The target was a HigA-family addiction module antidote protein from Pantoea: MAEKLHPHPGLILKCRLRDRHISVLDFGTIIKYCDSTIIEVIEMKRAIPFDLCERLAWYFKDDASFWLKLQINYDLSIVAFETSYPSRHKTDLMTIPLPDRFG

The starting binder was a 70-residue miniprotein: MRRRSSARRREEFRREYEALLERVARRKRALREFARRLRGSPAFRRRIRRVRGELKREADRLFEEYRRLQ

Co-folded model of the target and the binder:
Amino acid sequence: MAEKLHPHPGLILKCRLRDRHISVLDFGTIIKYCDSTIIEVIEMKRAIPFDLCERLAWYFKDDASFWLKLQINYDLSIVAFETSYPSRHKTDLMTIPLPDRFG
Amino acid sequence: MRRRSSARRREEFRREYEALLERVARRKRALREFARRLRGSPAFRRRIRRVRGELKREADRLFEEYRRLQ
């Protein structure tokens, strides 16, 4: 069984906003969504809500299922990961597209 | 199953998505308890694969319905 930990949708969103130089506050205004919820998702403190997935798809021109699938893939991967490596730091092990580290 | 009311269809998918997340969380807790006794065993790895397969099939059905209604 592969023990690959898939990225939380919040990590993907964080990278997209950073790459476009958009603050969370400005982004919340643009997509008309509560910025505190966006922050919780970016910090991987909660699952991405269904209605946020739709607004992200609108803004980024993704299929709405893209963000839903990211969340489900993360949850499925964390099931195997947490039961095999219960004390590992999850962020260090996630596979993500690499943004430019110099920003 | 109709394309007539996007607001009602959206709310149905929201509820089904949240329900799926709850089932994933419940299955994770059960696996965590099972792992305390059998971590690393072939039986535990088979159970993880089976549970993940079951949840993935549930998710695939949900996403197929969503796509079909787009």

The site was mostly helical, running from the target's F50 and E54, past L68, I72, D75 and L76, to V79 and T83. The binder laid two helices along it, with their connecting loop near the target's T83. All structures and binding changes here came from a structure prediction model, and none were measured. Each trial altered the incumbent, the best design up to that point.

Trial 1 made R39→Y/A59→G. The binder's R39, in the loop, had hydrogen-bonded to the backbone of the target's T83, while A59, in the second helix, grazed the target's I72. The variant ranked lower and could not be placed reliably. Losing the arginine's bond or loosening the helix with glycine could each have been responsible.

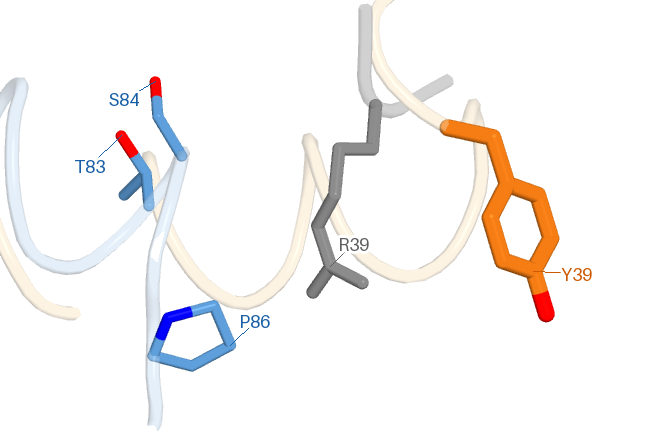
R39→Y is overlaid on the earlier pose near the target's T83, S84 and P86, with the old side chain gray, the new one orange and target residues blue. Each close-up shows one of several predicted models, with close polar atoms joined by dashes; the description keeps to bonds found in a majority of the models.

Trial 2 combined F13→V/V24→Y/R49→F. In the first helix, F13 had rested on the target's F50 and V24 on its D75; the binder's R49 had no lasting partner. Predicted binding diminished, and no dependable pose emerged. Valine may have covered F50 poorly, or tyrosine may have been too bulky beside D75.

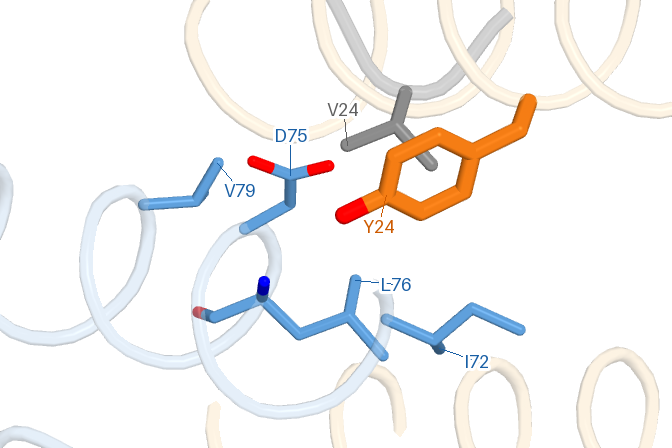
V24→Y is shown with the target's I72, D75, L76 and V79.

Trial 3 tested L55→G, removing a second-helix side chain that lay against the target's L76. The ranking was essentially unchanged, so the incumbent stayed. Glycine hardly reached L76, but the binder's V24 now met it, and the binder's L21 met the target's Q71 and I72. These contacts perhaps compensated.

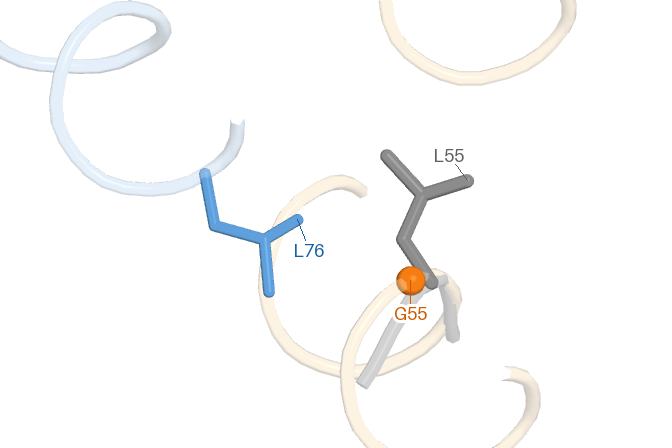
L55→G is shown beside the target's L76.

In trial 4, V24→L/F44→W enlarged residues touching the target's D75 and T83, respectively. By the model, binding was about as likely as before, and neither change was kept. Leucine reached the target's L76 as well as D75, while tryptophan stayed on T83. The added bulk seemed tolerated but unrewarded.

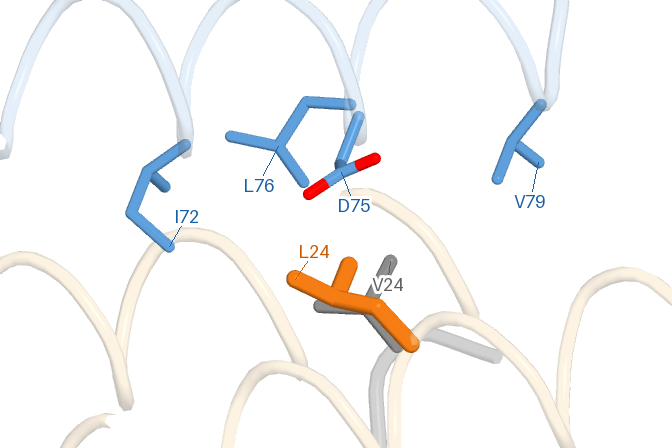
V24→L is shown among the target's I72, D75, L76 and V79.

Trial 5 made R10→H/Y17→M in the first helix. R10 had formed a salt bridge with the target's E54. Y17 had nestled against the target's P49, F50 and L68 and hydrogen-bonded to its I48 backbone. This variant ranked far lower, with no trustworthy pose. Short, mostly neutral histidine would replace the salt bridge poorly, and flexible methionine lacks a flat ring, so either could have hurt.

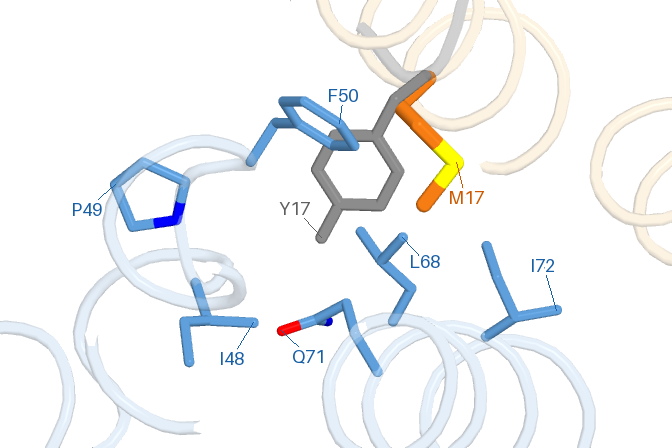
Y17→M is overlaid on the earlier pose near the target's I48, P49, F50 and L68.

Trial 6 tried R39→L alone, at the loop residue bonded to the target's T83 backbone. The model judged binding less likely and found no settled pose. Leucine's side chain cannot donate a hydrogen bond, which suggested that arginine's long reach and polar tip mattered here.

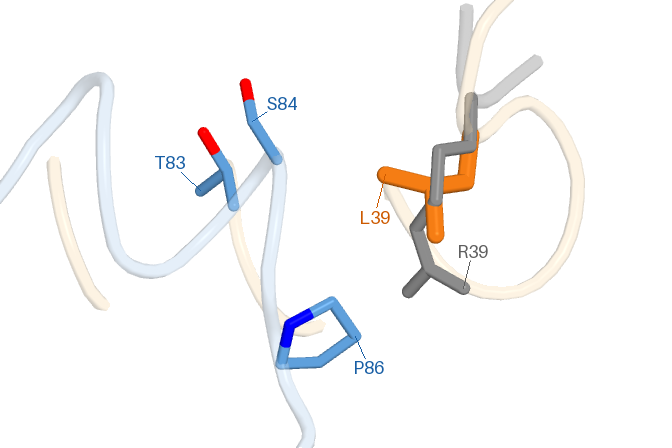
R39→L is shown near the target's T83, S84 and P86.

Trial 7 brought together Y17→A/E18→R/F44→W. Y17 had occupied the target's P49, F50 and L68 patch, E18 had no regular contact, and F44 touched the target's T83. The design ranked lower and its placement was uncertain. Since W44 had been tolerated in trial 4, stripping the ring from position 17 was the likelier cause, though the charge reversal could have contributed.

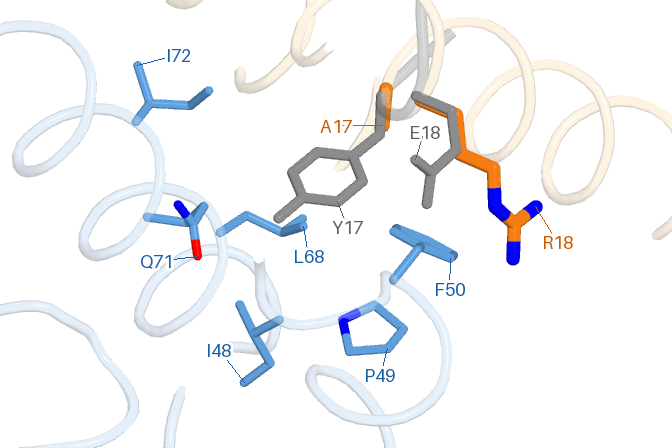
Y17→A and E18→R are overlaid on the earlier pose near the target's P49, F50 and L68.

Trial 8 used Y17→L/F44→M, replacing the rings that met the target's F50 patch and T83. Predicted binding fell sharply, without a reliable pose. Leucine preserved hydrophobicity at 17, so ring shape may have mattered too, although the second change clouded that inference.

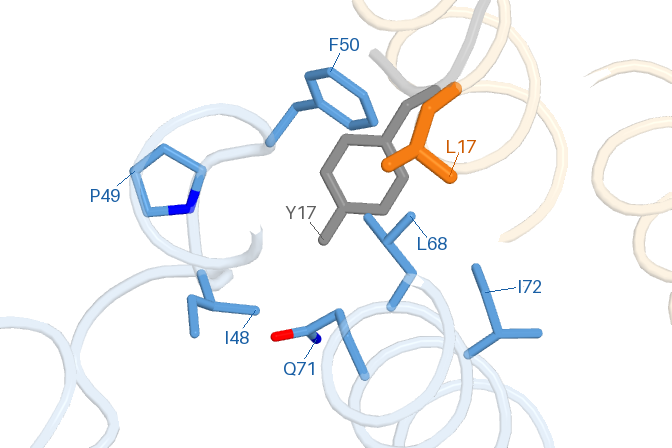
Y17→L is overlaid on the earlier pose near the target's P49, F50 and L68.

Trial 9 made F13→L/F63→H/Y66→K. F13 had contacted the target's F50, and F63 its L68, K69 and I72. Y66 had lain against the target's F50 and A64 and hydrogen-bonded to its E54. The variant was much less likely to bind, by the model, which could not position it confidently. Smaller or more polar replacements probably left this hydrophobic surface poorly covered.

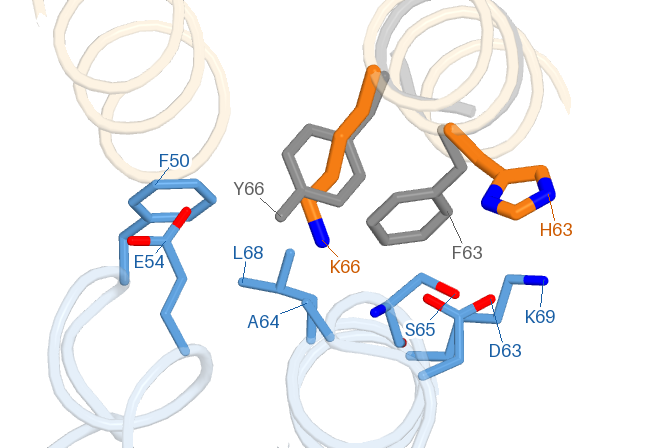
Y66→K and F63→H are overlaid on the earlier pose near the target's F50, E54, L68 and K69.

Trial 10 paired R14→I/Y17→F. Both old residues had touched the target's F50, with the tyrosine also bonded to its I48 backbone. The design ranked far higher and became the incumbent. I14 stayed on F50, while F17 gave up the hydrogen bond and contacted the target's P49, F50, C53 and L68. The pose shifted, bringing the binder's R32 against the target's V79 and drawing the binder's F63 off the target's K69 and I72. Removing a charge and a hydroxyl plausibly suited the nonpolar patch, but neither change was tested alone.

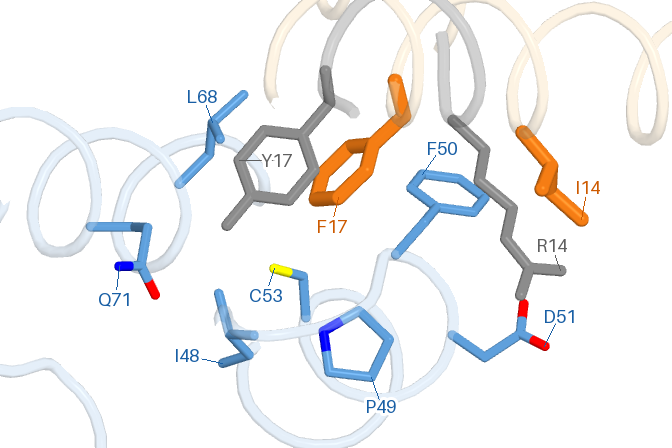
Y17→F and R14→I are shown with the target's P49, F50, C53 and L68.

Trial 11 made R39→G/L55→N. In the new incumbent, R39 leaned on the target's T83, and L55 on its I72 and L76. The ranking dropped. Both replacements only brushed those partners, and the binder's K56 lost a hydrogen bond to the target's N73. Since L55 had been dispensable in the starting design, suspicion fell on losing R39, though polar asparagine may also have suited its neighbors poorly.

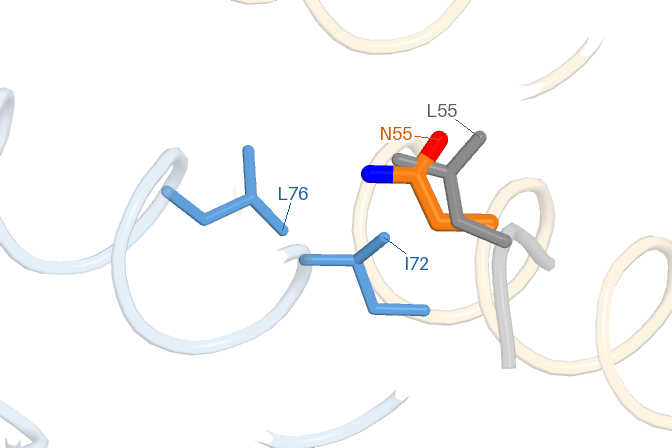
L55→N is shown beside the target's I72 and L76.

Trial 12 tested V24→F, where valine had sat against the target's D75. This was predicted to diminish binding greatly. The ring touched the target's I72, D75 and L76, but the binder's L55 lost L76 and its R39 lost the target's T83. A bulky residue apparently gained contacts locally while disturbing the fit elsewhere.

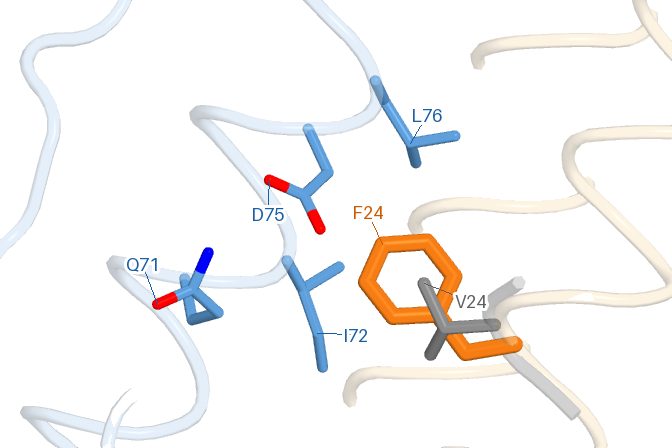
V24→F is shown among the target's Q71, I72, D75 and L76.

Trial 13 combined F17→Y/K28→R/R39→E. F17 had filled the target's F50 patch, K28 had touched its V79 and formed a salt bridge with its D75, and R39 had met its T83. The variant ranked much lower and lacked a credible pose. The restored hydroxyl or the loop's reversed charge might explain this, but the changes could not be separated.

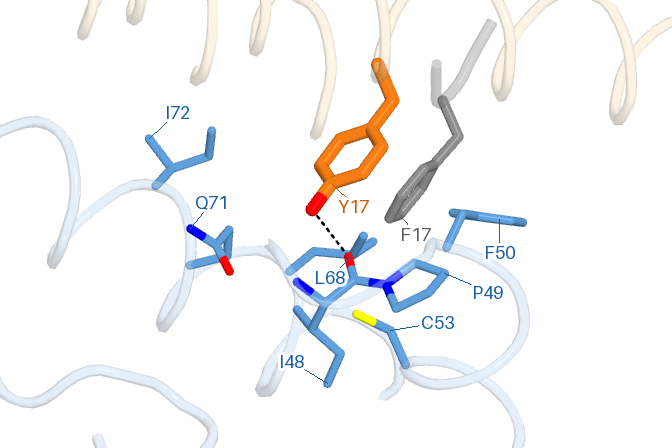
F17→Y is shown with the target's I48, P49, F50, C53 and L68.

Trial 14 made V24→E, again at the binder's contact with the target's D75. Binding became far less likely, by the model, and no firm pose remained. Crowding a carboxylate against an aspartate probably caused repulsion.

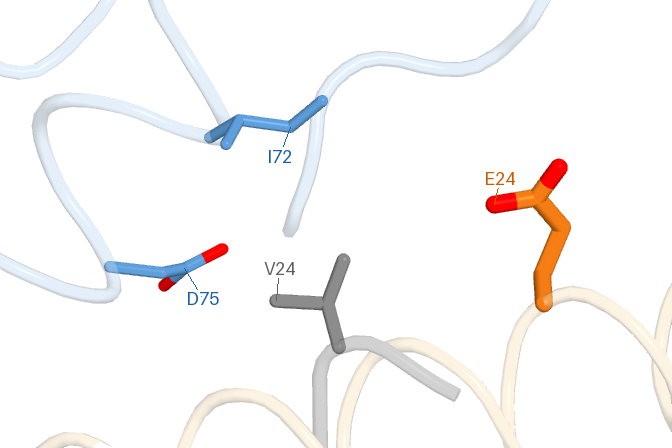
V24→E is overlaid on the earlier pose beside the target's I72 and D75.

Trial 15 introduced L31→Y/R45→H/A59→M. L31 had skimmed the target's L76 and V79, R45 had touched its E3, and A59 its L68. The design fell far below the incumbent and could not be placed with confidence. Larger side chains at 31 or 59 may have held the helices away from the target.

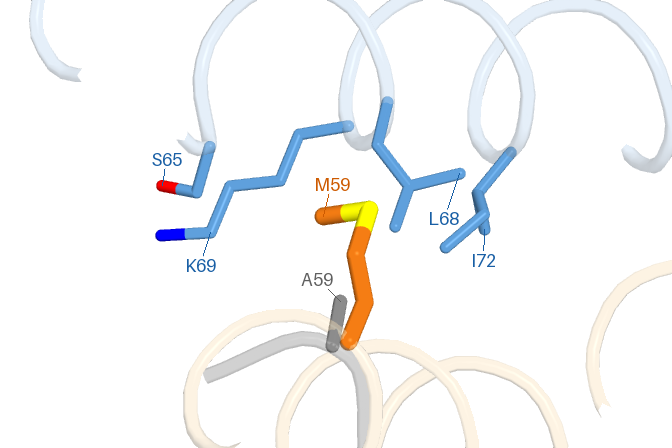
A59→M is overlaid on the earlier pose near the target's S65, L68, K69 and I72.

Trial 16 tried K56→L in the second helix, where lysine had hydrogen-bonded to the target's N73. The change was predicted to boost binding and was carried forward. Leucine settled against the target's K69 and I72, although the binder's L55 lost the target's L76. Nonpolar contact, with one less positive charge near K69, seemingly outweighed the hydrogen bond.

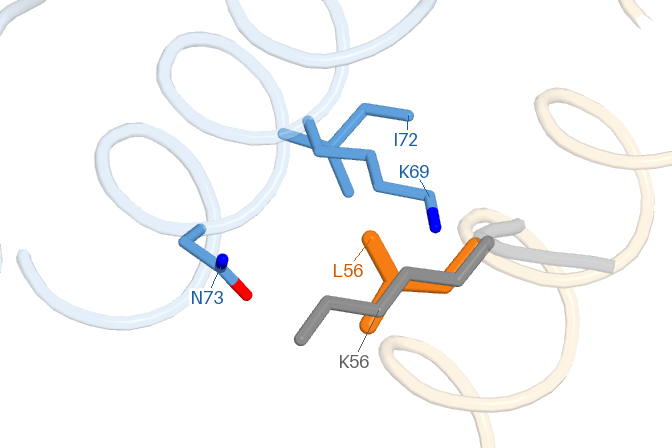
K56→L is shown with the target's K69, I72 and N73.

Trial 17 made F34→L/G40→L, in the first helix and the loop, where neither residue had a persistent target contact. The variant ranked higher and became the incumbent. L34 remained out of contact, whereas L40 reached the target's A80, T83 and S84. That added surface was the likelier explanation, though an indirect effect of L34 could not be excluded.

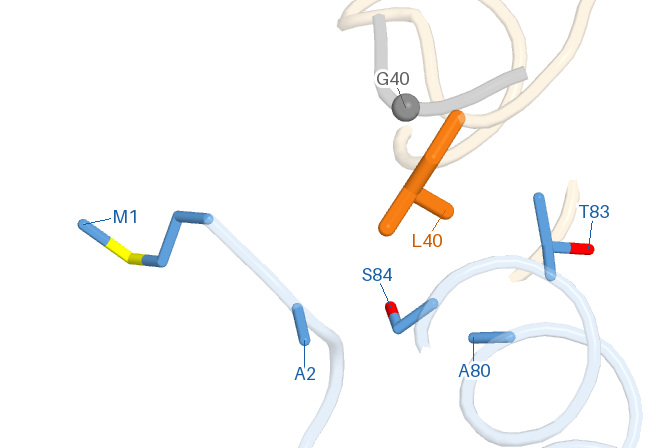
G40→L is shown with the target's A80, T83 and S84.

Trial 18 paired R45→H/R67→K in the second helix. R45 had touched the target's E3 and bonded to its M1 backbone; R67 had formed a salt bridge with its D63. The ranking held about level, and the incumbent stayed. H45 met the target's A2, K67 had no stable partner, and the binder's R52 gained a salt bridge to E3. These peripheral interactions appeared replaceable.

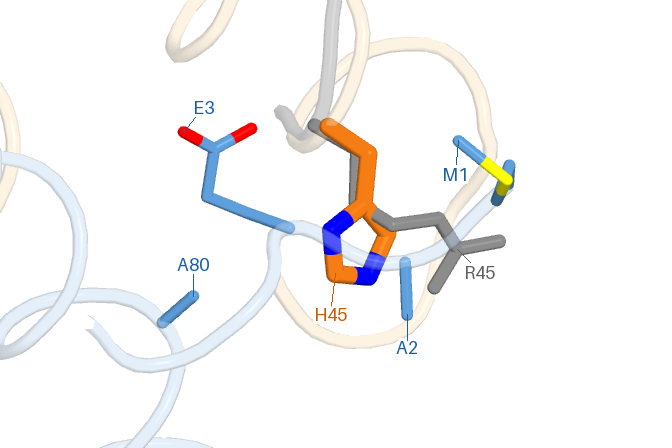
R45→H is shown near the target's M1, A2, E3 and A80.

Trial 19 combined A7→E/I48→H/R50→E. The binder's I48 had rested on the target's L76 and A80, while A7 and R50 had no consistent partners. The model found this design more likely to bind, and all the changes were kept. H48 stayed against L76 and hydrogen-bonded to its backbone, and the binder's R39 bonded to the target's T83 backbone. The glutamates made no lasting contact, but may have helped by tempering the binder's positive charge. No single change could be credited.

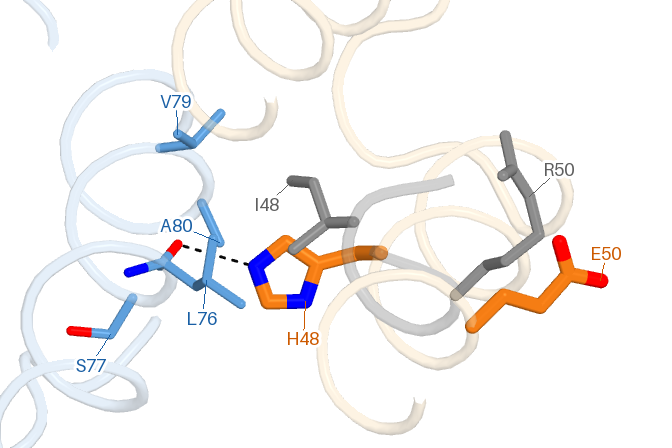
I48→H and R50→E are shown with the target's L76, S77, V79 and A80.

The best design overall carried A7→E/R14→I/Y17→F/F34→L/G40→L/I48→H/R50→E/K56→L, and ranked far above the start with a confidently predicted interface: MRRRSSERRREEFIREFEALLERVARRKRALRELARRLRLSPAFRRRHREVRGELLREADRLFEEYRRLQ

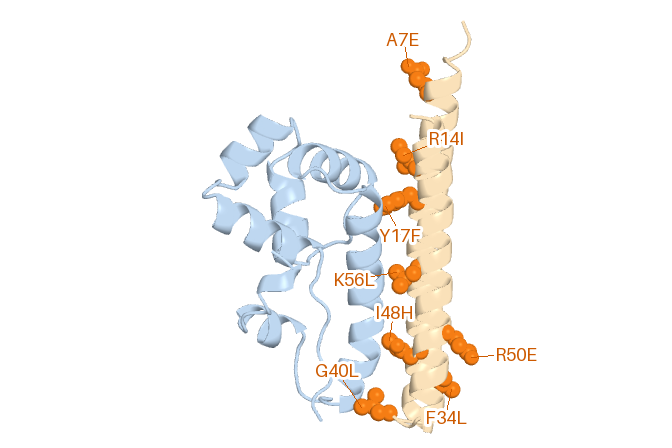
The final complex shows the target in pale blue, the binder in pale orange and the changed side chains as orange spheres.

The predictions favored a hydrophobic cluster around the target's F50 and L68, supplied by the binder's F13, I14, F17, F63 and Y66, with R10 pairing with the target's D51 and E54 alongside. In the middle, they favored a modest nonpolar residue at binder position 24, leucine at 56 against the target's K69 and I72, and H48 bonded to the target's L76 backbone. Near the target's T83, they favored keeping arginine at binder position 39 and adding leucine at 40.

The clearest things to avoid in the binder were an aromatic or acidic residue at 24 and leucine in place of R39. Combined changes also argued, less firmly, against losing the ring at 17, thinning the aromatic cluster, or adding bulk at 31 and 59.